User: The target is thiamine diphosphokinase from Alphaproteobacteria: MSSSTETLFRYDTPVILVGASPVPISETLSALPANWPVLAADGGANALLDLDRRPAMVIGDMDSARGLPDDLPRLALDGQDDTDLQKCLARIETPLLVGLGFLDGRFDHALAAMHALMVLDHQQPVMLVGTHDVVLRLCGDVTFDAEAGSRVSIWPLGTQDFGPSEGLRWQLDGLQMAPGALIGTSNEATGGPVSIRAGAGQGYAVILPRVAMPRLLEAVTPSAV

The starting nanobody, numbered sequentially: DVQLVESGGGLVNPGGSLRLSCAASGRTLSNDLTGWFRQAPGKEREFVVAIFRDGVILDAVSLEGRFTISRDNAKNTVYLQINSLRPEDTAVYYCASLDLAGGLLTAKAEDYDYWGQGTLVTVSS

Predicted complex (target, then binder):
Amino acid sequence: MSSSTETLFRYDTPVILVGASPVPISETLSALPANWPVLAADGGANALLDLDRRPAMVIGDMDSARGLPDDLPRLALDGQDDTDLQKCLARIETPLLVGLGFLDGRFDHALAAMHALMVLDHQQPVMLVGTHDVVLRLCGDVTFDAEAGSRVSIWPLGTQDFGPSEGLRWQLDGLQMAPGALIGTSNEATGGPVSIRAGAGQGYAVILPRVAMPRLLEAVTPSAV
Amino acid sequence: DVQLVESGGGLVNPGGSLRLSCAASGRTLSNDLTGWFRQAPGKEREFVVAIFRDGVILDAVSLEGRFTISRDNAKNTVYLQINSLRPEDTAVYYCASLDLAGGLLTAKAEDYDYWGQGTLVTVSS
């Protein structure tokens, strides 16, 4: 008797998810806490194994499971309608998900990654780290340090209101952003704390150069205490 | 000879809680995928929750997190805590285990190698 049961993996810690798109995996992982589980989405497993790194599990279709070591845990997912990132986000519950290998290579993959962020039905942060940029999805206020002159783009994931901001060259107060209407690309940090206050809305992403990843990570990582 | 023995079933009131136990012999559960299924009268066996090594937990989304699994490796025992019990939770609850040498994480009953005899949970209506 075969039936598909929708399942979920719960983690009390942040989780790292590796996809197949180009990204400096070893360098990125070395900048993240070693105790955070590393999972793979489909072909991301092969990328990790090629570096002699073993993911804790693989989430993907049955075809990806055939090329993997027999003892590597895997969750096979049916269906071809959703992207790898979208499928994995639907199966992982965590206080912070850090995705690698979803932004670069093909532009349609980057668009699909942004779509996966738009359709999330929870408020936990998701950070996507690429070769050039870091994208942090948020549903509320954030404060992070940034060097003066750093590019800070604010990208709405739906209709999103903003209150007074700090540390940005162009003020966000009173703006309503939305895809297909107002977007906030190429804002600029003035140095020190950047503070974004979110009003009512469906969430937004901040997009900074990759070098900003440690500062963004500090802003959204749960306290160990 | 592998045995999984469930215990802790019984009659409970709606909104109550119950803790089931699954004690294993002839096999160490610490590297297995071990979990719980249930079967209500006239229904197919339904996946509830499973635990794997390193504490990785596979939940059934439809059960809304009311079912919590844990494992005591020293006692070779897996537990199911059932909270906020509803009449529709009335079923025979089965412990099942799968050797993950083959690596497949699964909620499909036909994939599991070892089964207990079941323990009945009745929630009064």

All structures and effects here come from comparing computed predictions, not from measurements.

Should G55A+L105I be considered a gain-of-binding variant?

Reply: Yes, it is predicted to gain binding and becomes the baseline. In CDR3, I105 keeps leucine's packing against target F9, P73 and R74 and its backbone hydrogen bond to R74. In CDR2, position 55 has no steady contact before or after, while binder F52 gains target F9 and M57, and binder V56 loses F9. Neither mutation can be credited alone.

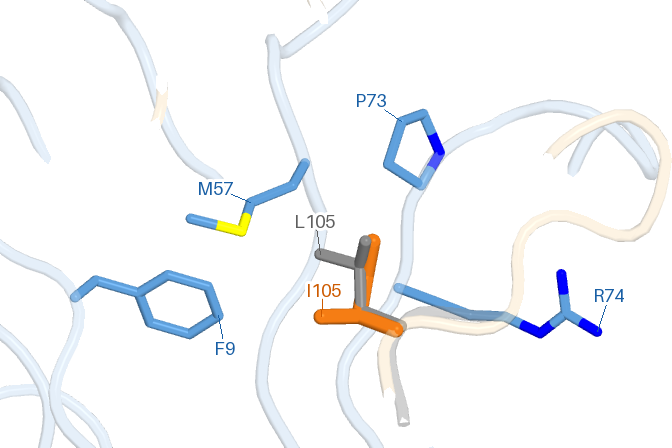
L105I beside target F9, M57, P73 and R74, with the old side chain gray, the new one orange and target residues blue. Throughout, dashed lines are the polar contacts of just the one model drawn; a bond that most other predictions lack is treated as absent in the text.

User: Is G102T harmful or helpful to the complex?

Reply: Harmful, by prediction. This CDR3 glycine hydrogen-bonds through its backbone to target R74, whereas threonine only grazes D70 and R74. The loop may need glycine's flexibility, and G102 stays.

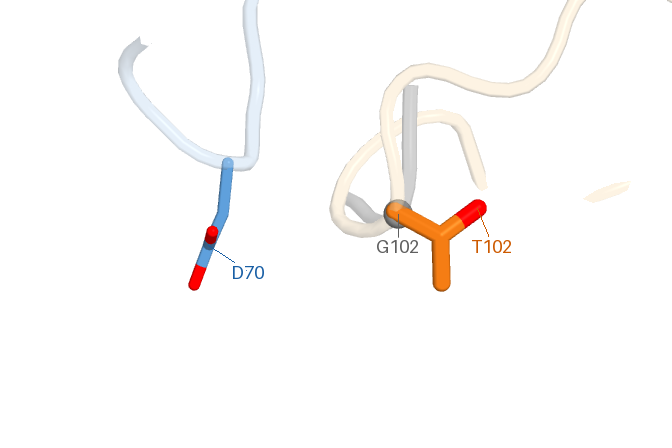
G102T beside target D70.

User: Would F52P+G102T be a stronger or a weaker candidate?

Reply: Far weaker, the prediction suggests. Binder F52 normally rests against target F9, M57 and P73, but this variant cannot be placed reliably. Losing the aromatic ring probably compounds the cost of G102T.

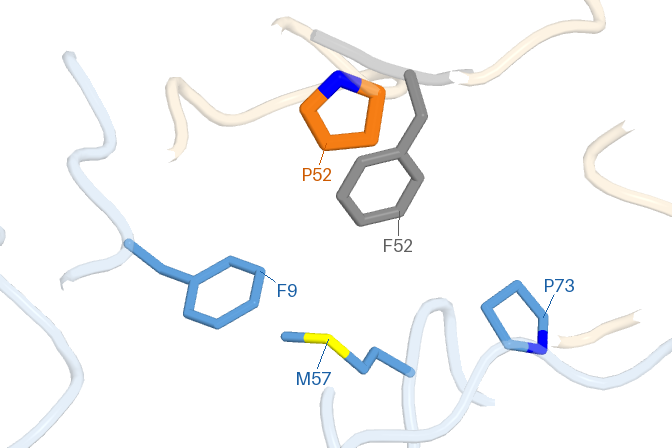
F52P beside target F9, M57 and P73.

User: Should E110L count as a downgrade from the baseline?

Reply: No, it is modelled as a lateral move and is not kept. In CDR3, E110 only brushes target S2 and leucine finds no steady partner, so little seems at stake.

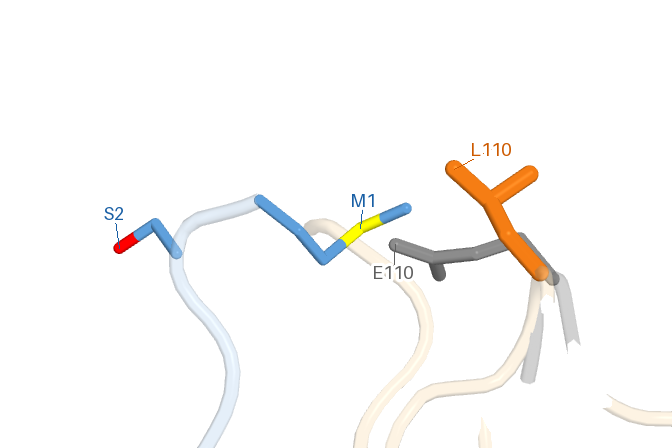
E110L beside target M1 and S2.

User: Does I57L undermine what the baseline does well?

Reply: No, it improves predicted binding and is carried forward. In CDR2, I57 makes a backbone hydrogen bond with target R10; L57 instead packs against target T7 and F9. The pose shifts, bringing binder D54 against target Y11 and binder A55 against F9 and Y11. Binder F47 leaves target T5, and binder R53 leaves target P73 and the like-charged R54. Better nonpolar packing and less repulsion may both contribute.

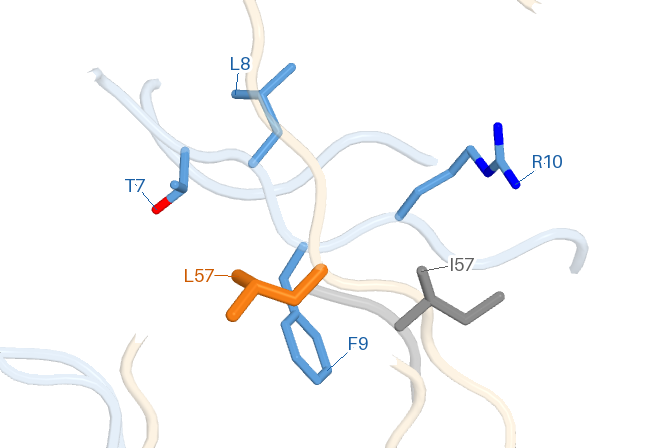
I57L beside target T7, L8, F9 and R10.

User: Is L58Y a gain-of-binding mutation?

Reply: No, it is expected to lose binding, so L58 stays. Tyrosine keeps this CDR2 position's backbone bond to target L8 and its packing against L8 and R10, even adding a hydrogen bond to target E93. The contacts do not explain the loss.

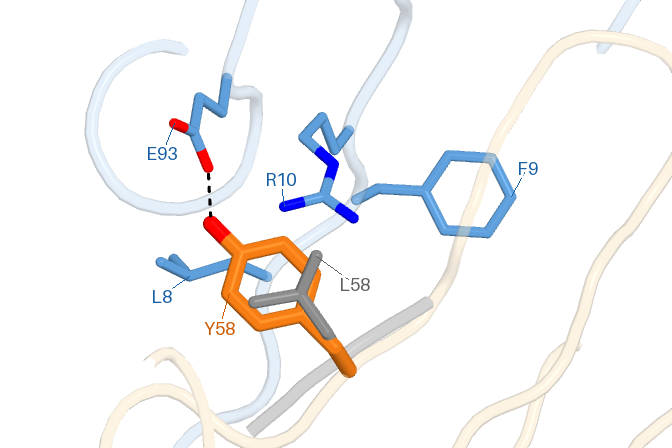
L58Y beside target L8, F9, R10 and E93.

User: Does D54G+I105P harm or help the complex?

Reply: It harms it greatly in the prediction, leaving no dependable pose. In the baseline, D54 contacts target Y11, and I105 contacts target M57, P73, R74 and L75. Proline lacks an amide hydrogen and could disrupt the backbone pairing with R74, though this step does not separate the mutations.

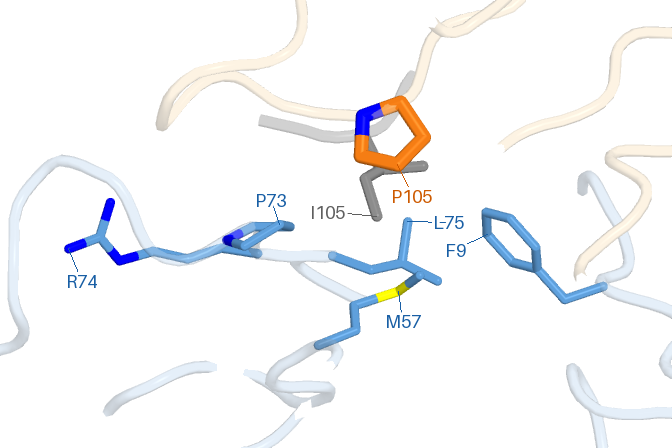
I105P beside target F9, M57, P73, R74 and L75.

User: Would G103Y make a stronger or a weaker candidate?

Reply: Much weaker, as modelled. This CDR3 position keeps its backbone bond to target R74, but binder I105 loses target P73. A bulky ring may distort the loop enough to disturb nearby packing.

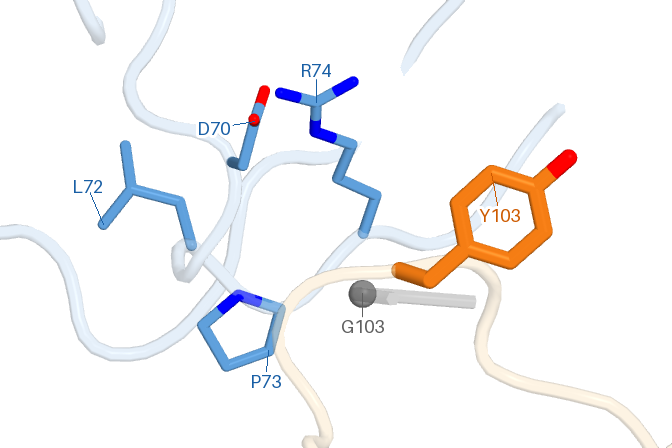
G103Y beside target D70, L72, P73 and R74.

User: Is V56I a downgrade?

Reply: No, predicted binding is about the same, and V56 stays. The CDR2 backbone bond to target R10 survives, although packing against R10 goes and binder I105 loses target L75. The backbone bond may be what matters most here.

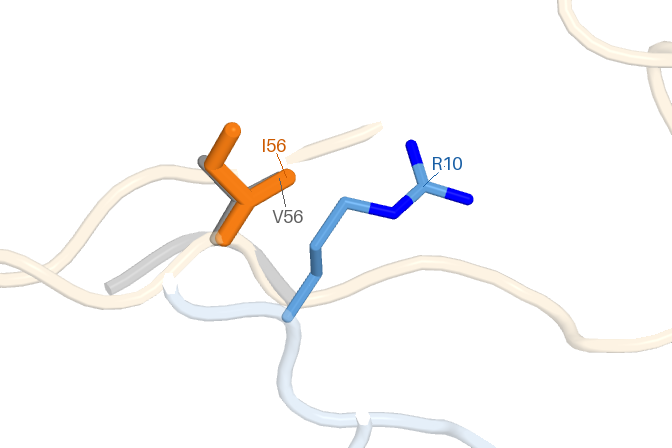
V56I beside target R10.

User: Does F52W+G103F undermine the baseline?

Reply: Yes, severely, according to the prediction. Binder W52 adds target M57 to phenylalanine's contacts with F9 and P73, and binder F103 adds target D70 while keeping the R74 backbone bond. Yet binder I105 loses target P73, as with G103Y. That suggests bulk at 103 is the problem, leaving the effect of F52W uncertain.

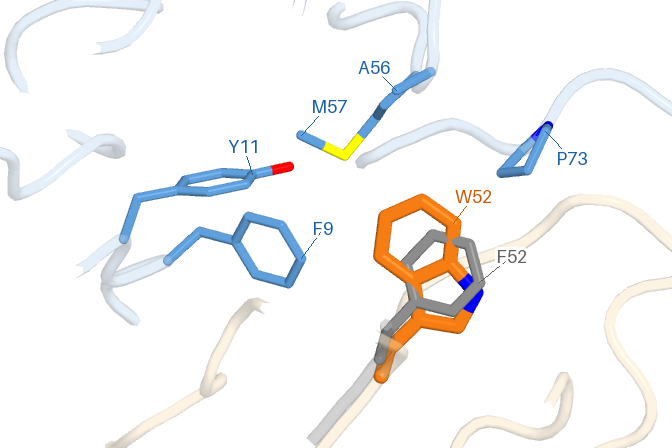
F52W beside target F9, Y11, A56, M57 and P73.

User: Should D59M+G103W be considered a gain of binding?

Reply: No, it is a large predicted loss, with no reliable placement on the target. Beforehand, D59 in CDR2 only skims target T5, E6 and T7, while G103 bonds to the backbone of target R74. Another large ring at 103 is the likelier cause.

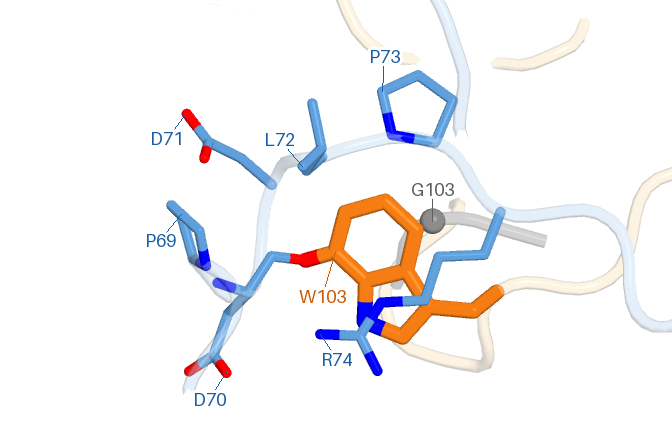
G103W beside target D70, L72, P73 and R74.

User: Is D59N harmful or helpful?

Reply: Neither; it is computed to be roughly neutral and is not adopted. Asparagine still lightly touches target E6 and T7, though binder L58 loses its packing against target L8. The negative charge appears dispensable in this pose.

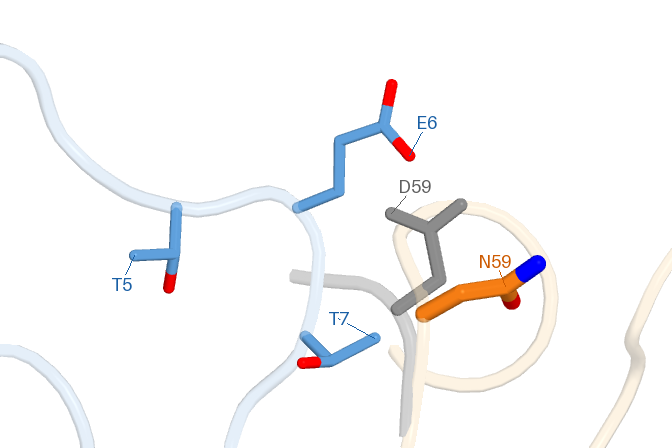
D59N beside target T5, E6 and T7.

User: Would G103N+I105L bind more strongly or more weakly?

Reply: More weakly, the model suggests. Both positions lose their backbone bonds to target R74, and L105 lies against target F9 and M57, where I105 reaches M57, P73, R74 and L75. Binder R53 gains a hydrogen bond to target A56 and binder L100 meets target P73, apparently too little to replace the backbone pairing.

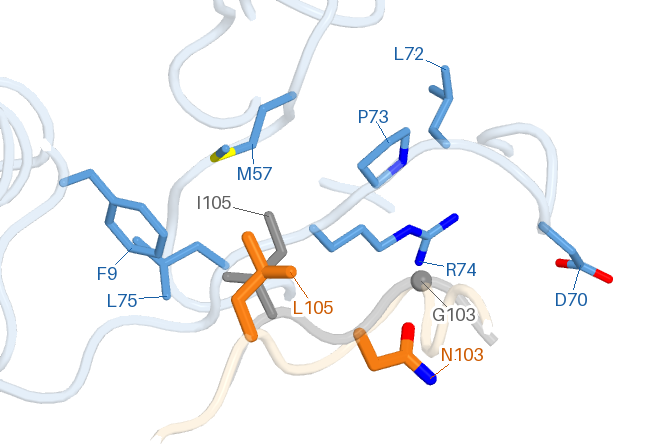
G103N+I105L beside target F9, M57, P73, R74 and L75.

User: Should A107L be considered a downgrade?

Reply: No, it is a large predicted upgrade and joins the baseline. Alanine in CDR3 scarcely reaches target T7, whereas the longer leucine packs against it. Binder R53 also gains a hydrogen bond to the backbone of target A56, and binder D54 meets target P37. Filling the space beside T7 may help seat both loops.

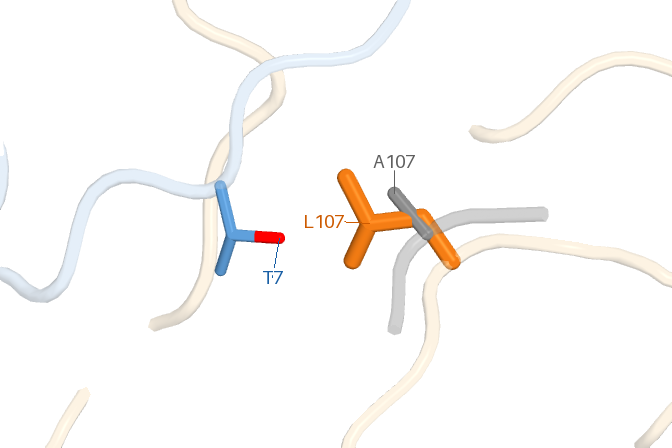
A107L beside target T7.

User: Does L100F undermine what the baseline achieves?

Reply: Yes, predicted binding falls, so L100 stays. In CDR3, phenylalanine packs against target P73, where leucine only brushes D71 and P73, and binder L63 gains target L8. However, binder F52 loses target M57 and binder R53 loses its bond to target A56. The ring may gain its contact at CDR2's expense.

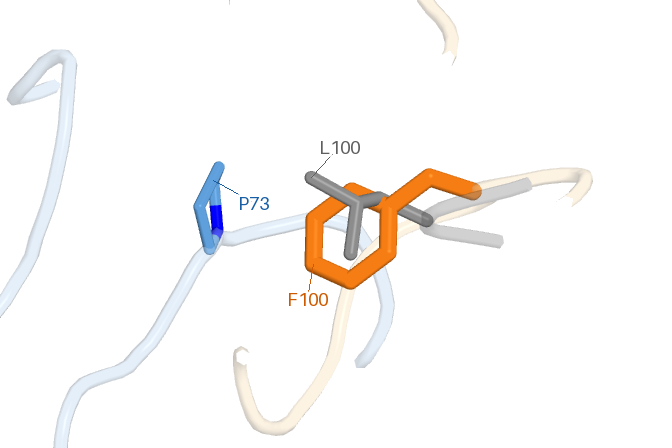
L100F beside target P73.

User: Is G102P+I105N a gain-of-binding variant?

Reply: No, it is predicted to lose binding. P102 makes a backbone bond to target R74, which glycine only grazes. N105 contacts target L75, giving up isoleucine's R74 bond and its packing against F9, M57, P73 and R74. Binder L104 takes over F9, M57 and an R74 backbone bond, while binder F52 loses M57. The loop seems to slip, perhaps because polar asparagine suits this greasy patch poorly, though proline could also be responsible.

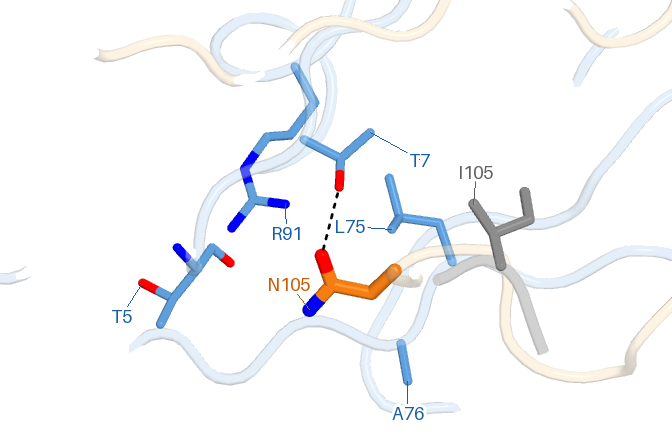
I105N, with the old binder laid onto the new pose, beside target T5, T7, L75, A76 and R91.

User: Which design is best overall?

Reply: The one carrying G55A+I57L+L105I+A107L, which has a confidently modelled interface and is predicted to bind far better than the start: DVQLVESGGGLVNPGGSLRLSCAASGRTLSNDLTGWFRQAPGKEREFVVAIFRDAVLLDAVSLEGRFTISRDNAKNTVYLQINSLRPEDTAVYYCASLDLAGGLITLKAEDYDYWGQGTLVTVSS

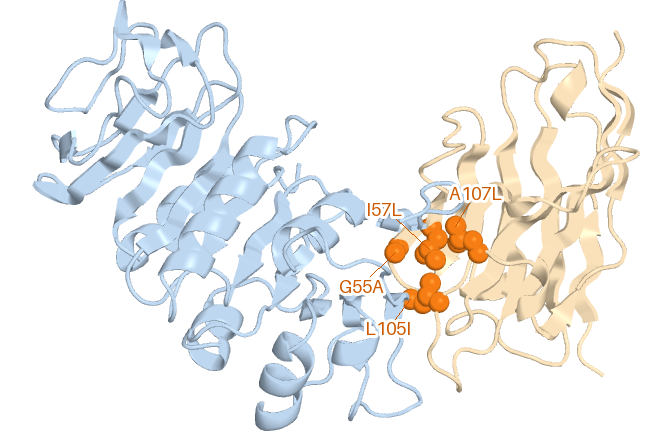
The final complex, with the target pale blue, the binder pale orange and side chains that differ from the start as orange spheres.

User: What does this target want from a binder?

Reply: The predictions favor backbone pairing supported by nonpolar packing. Binder V56, L58 and A60 pair with target R10, L8 and E6, while binder G103 and I105 pair with target R74.

Around those bonds, they favor phenylalanine at binder position 52 and a branched aliphatic side chain at 105 against the target patch of F9, M57 and P73. Leucine suits 57 and 107, beside target T7, and is preferred to tyrosine at 58. Binder A55 fits against target F9 and Y11, though its own contribution is not isolated. Positions 56, 59 and 110 tolerate the single mutations tried without benefiting.

The predictions also favor keeping glycine at binder 102 and 103, above all avoiding aromatic bulk at 103. Proline at 52, 102 or 105 and asparagine at 105 look unfavorable too, although that evidence comes only from paired mutations.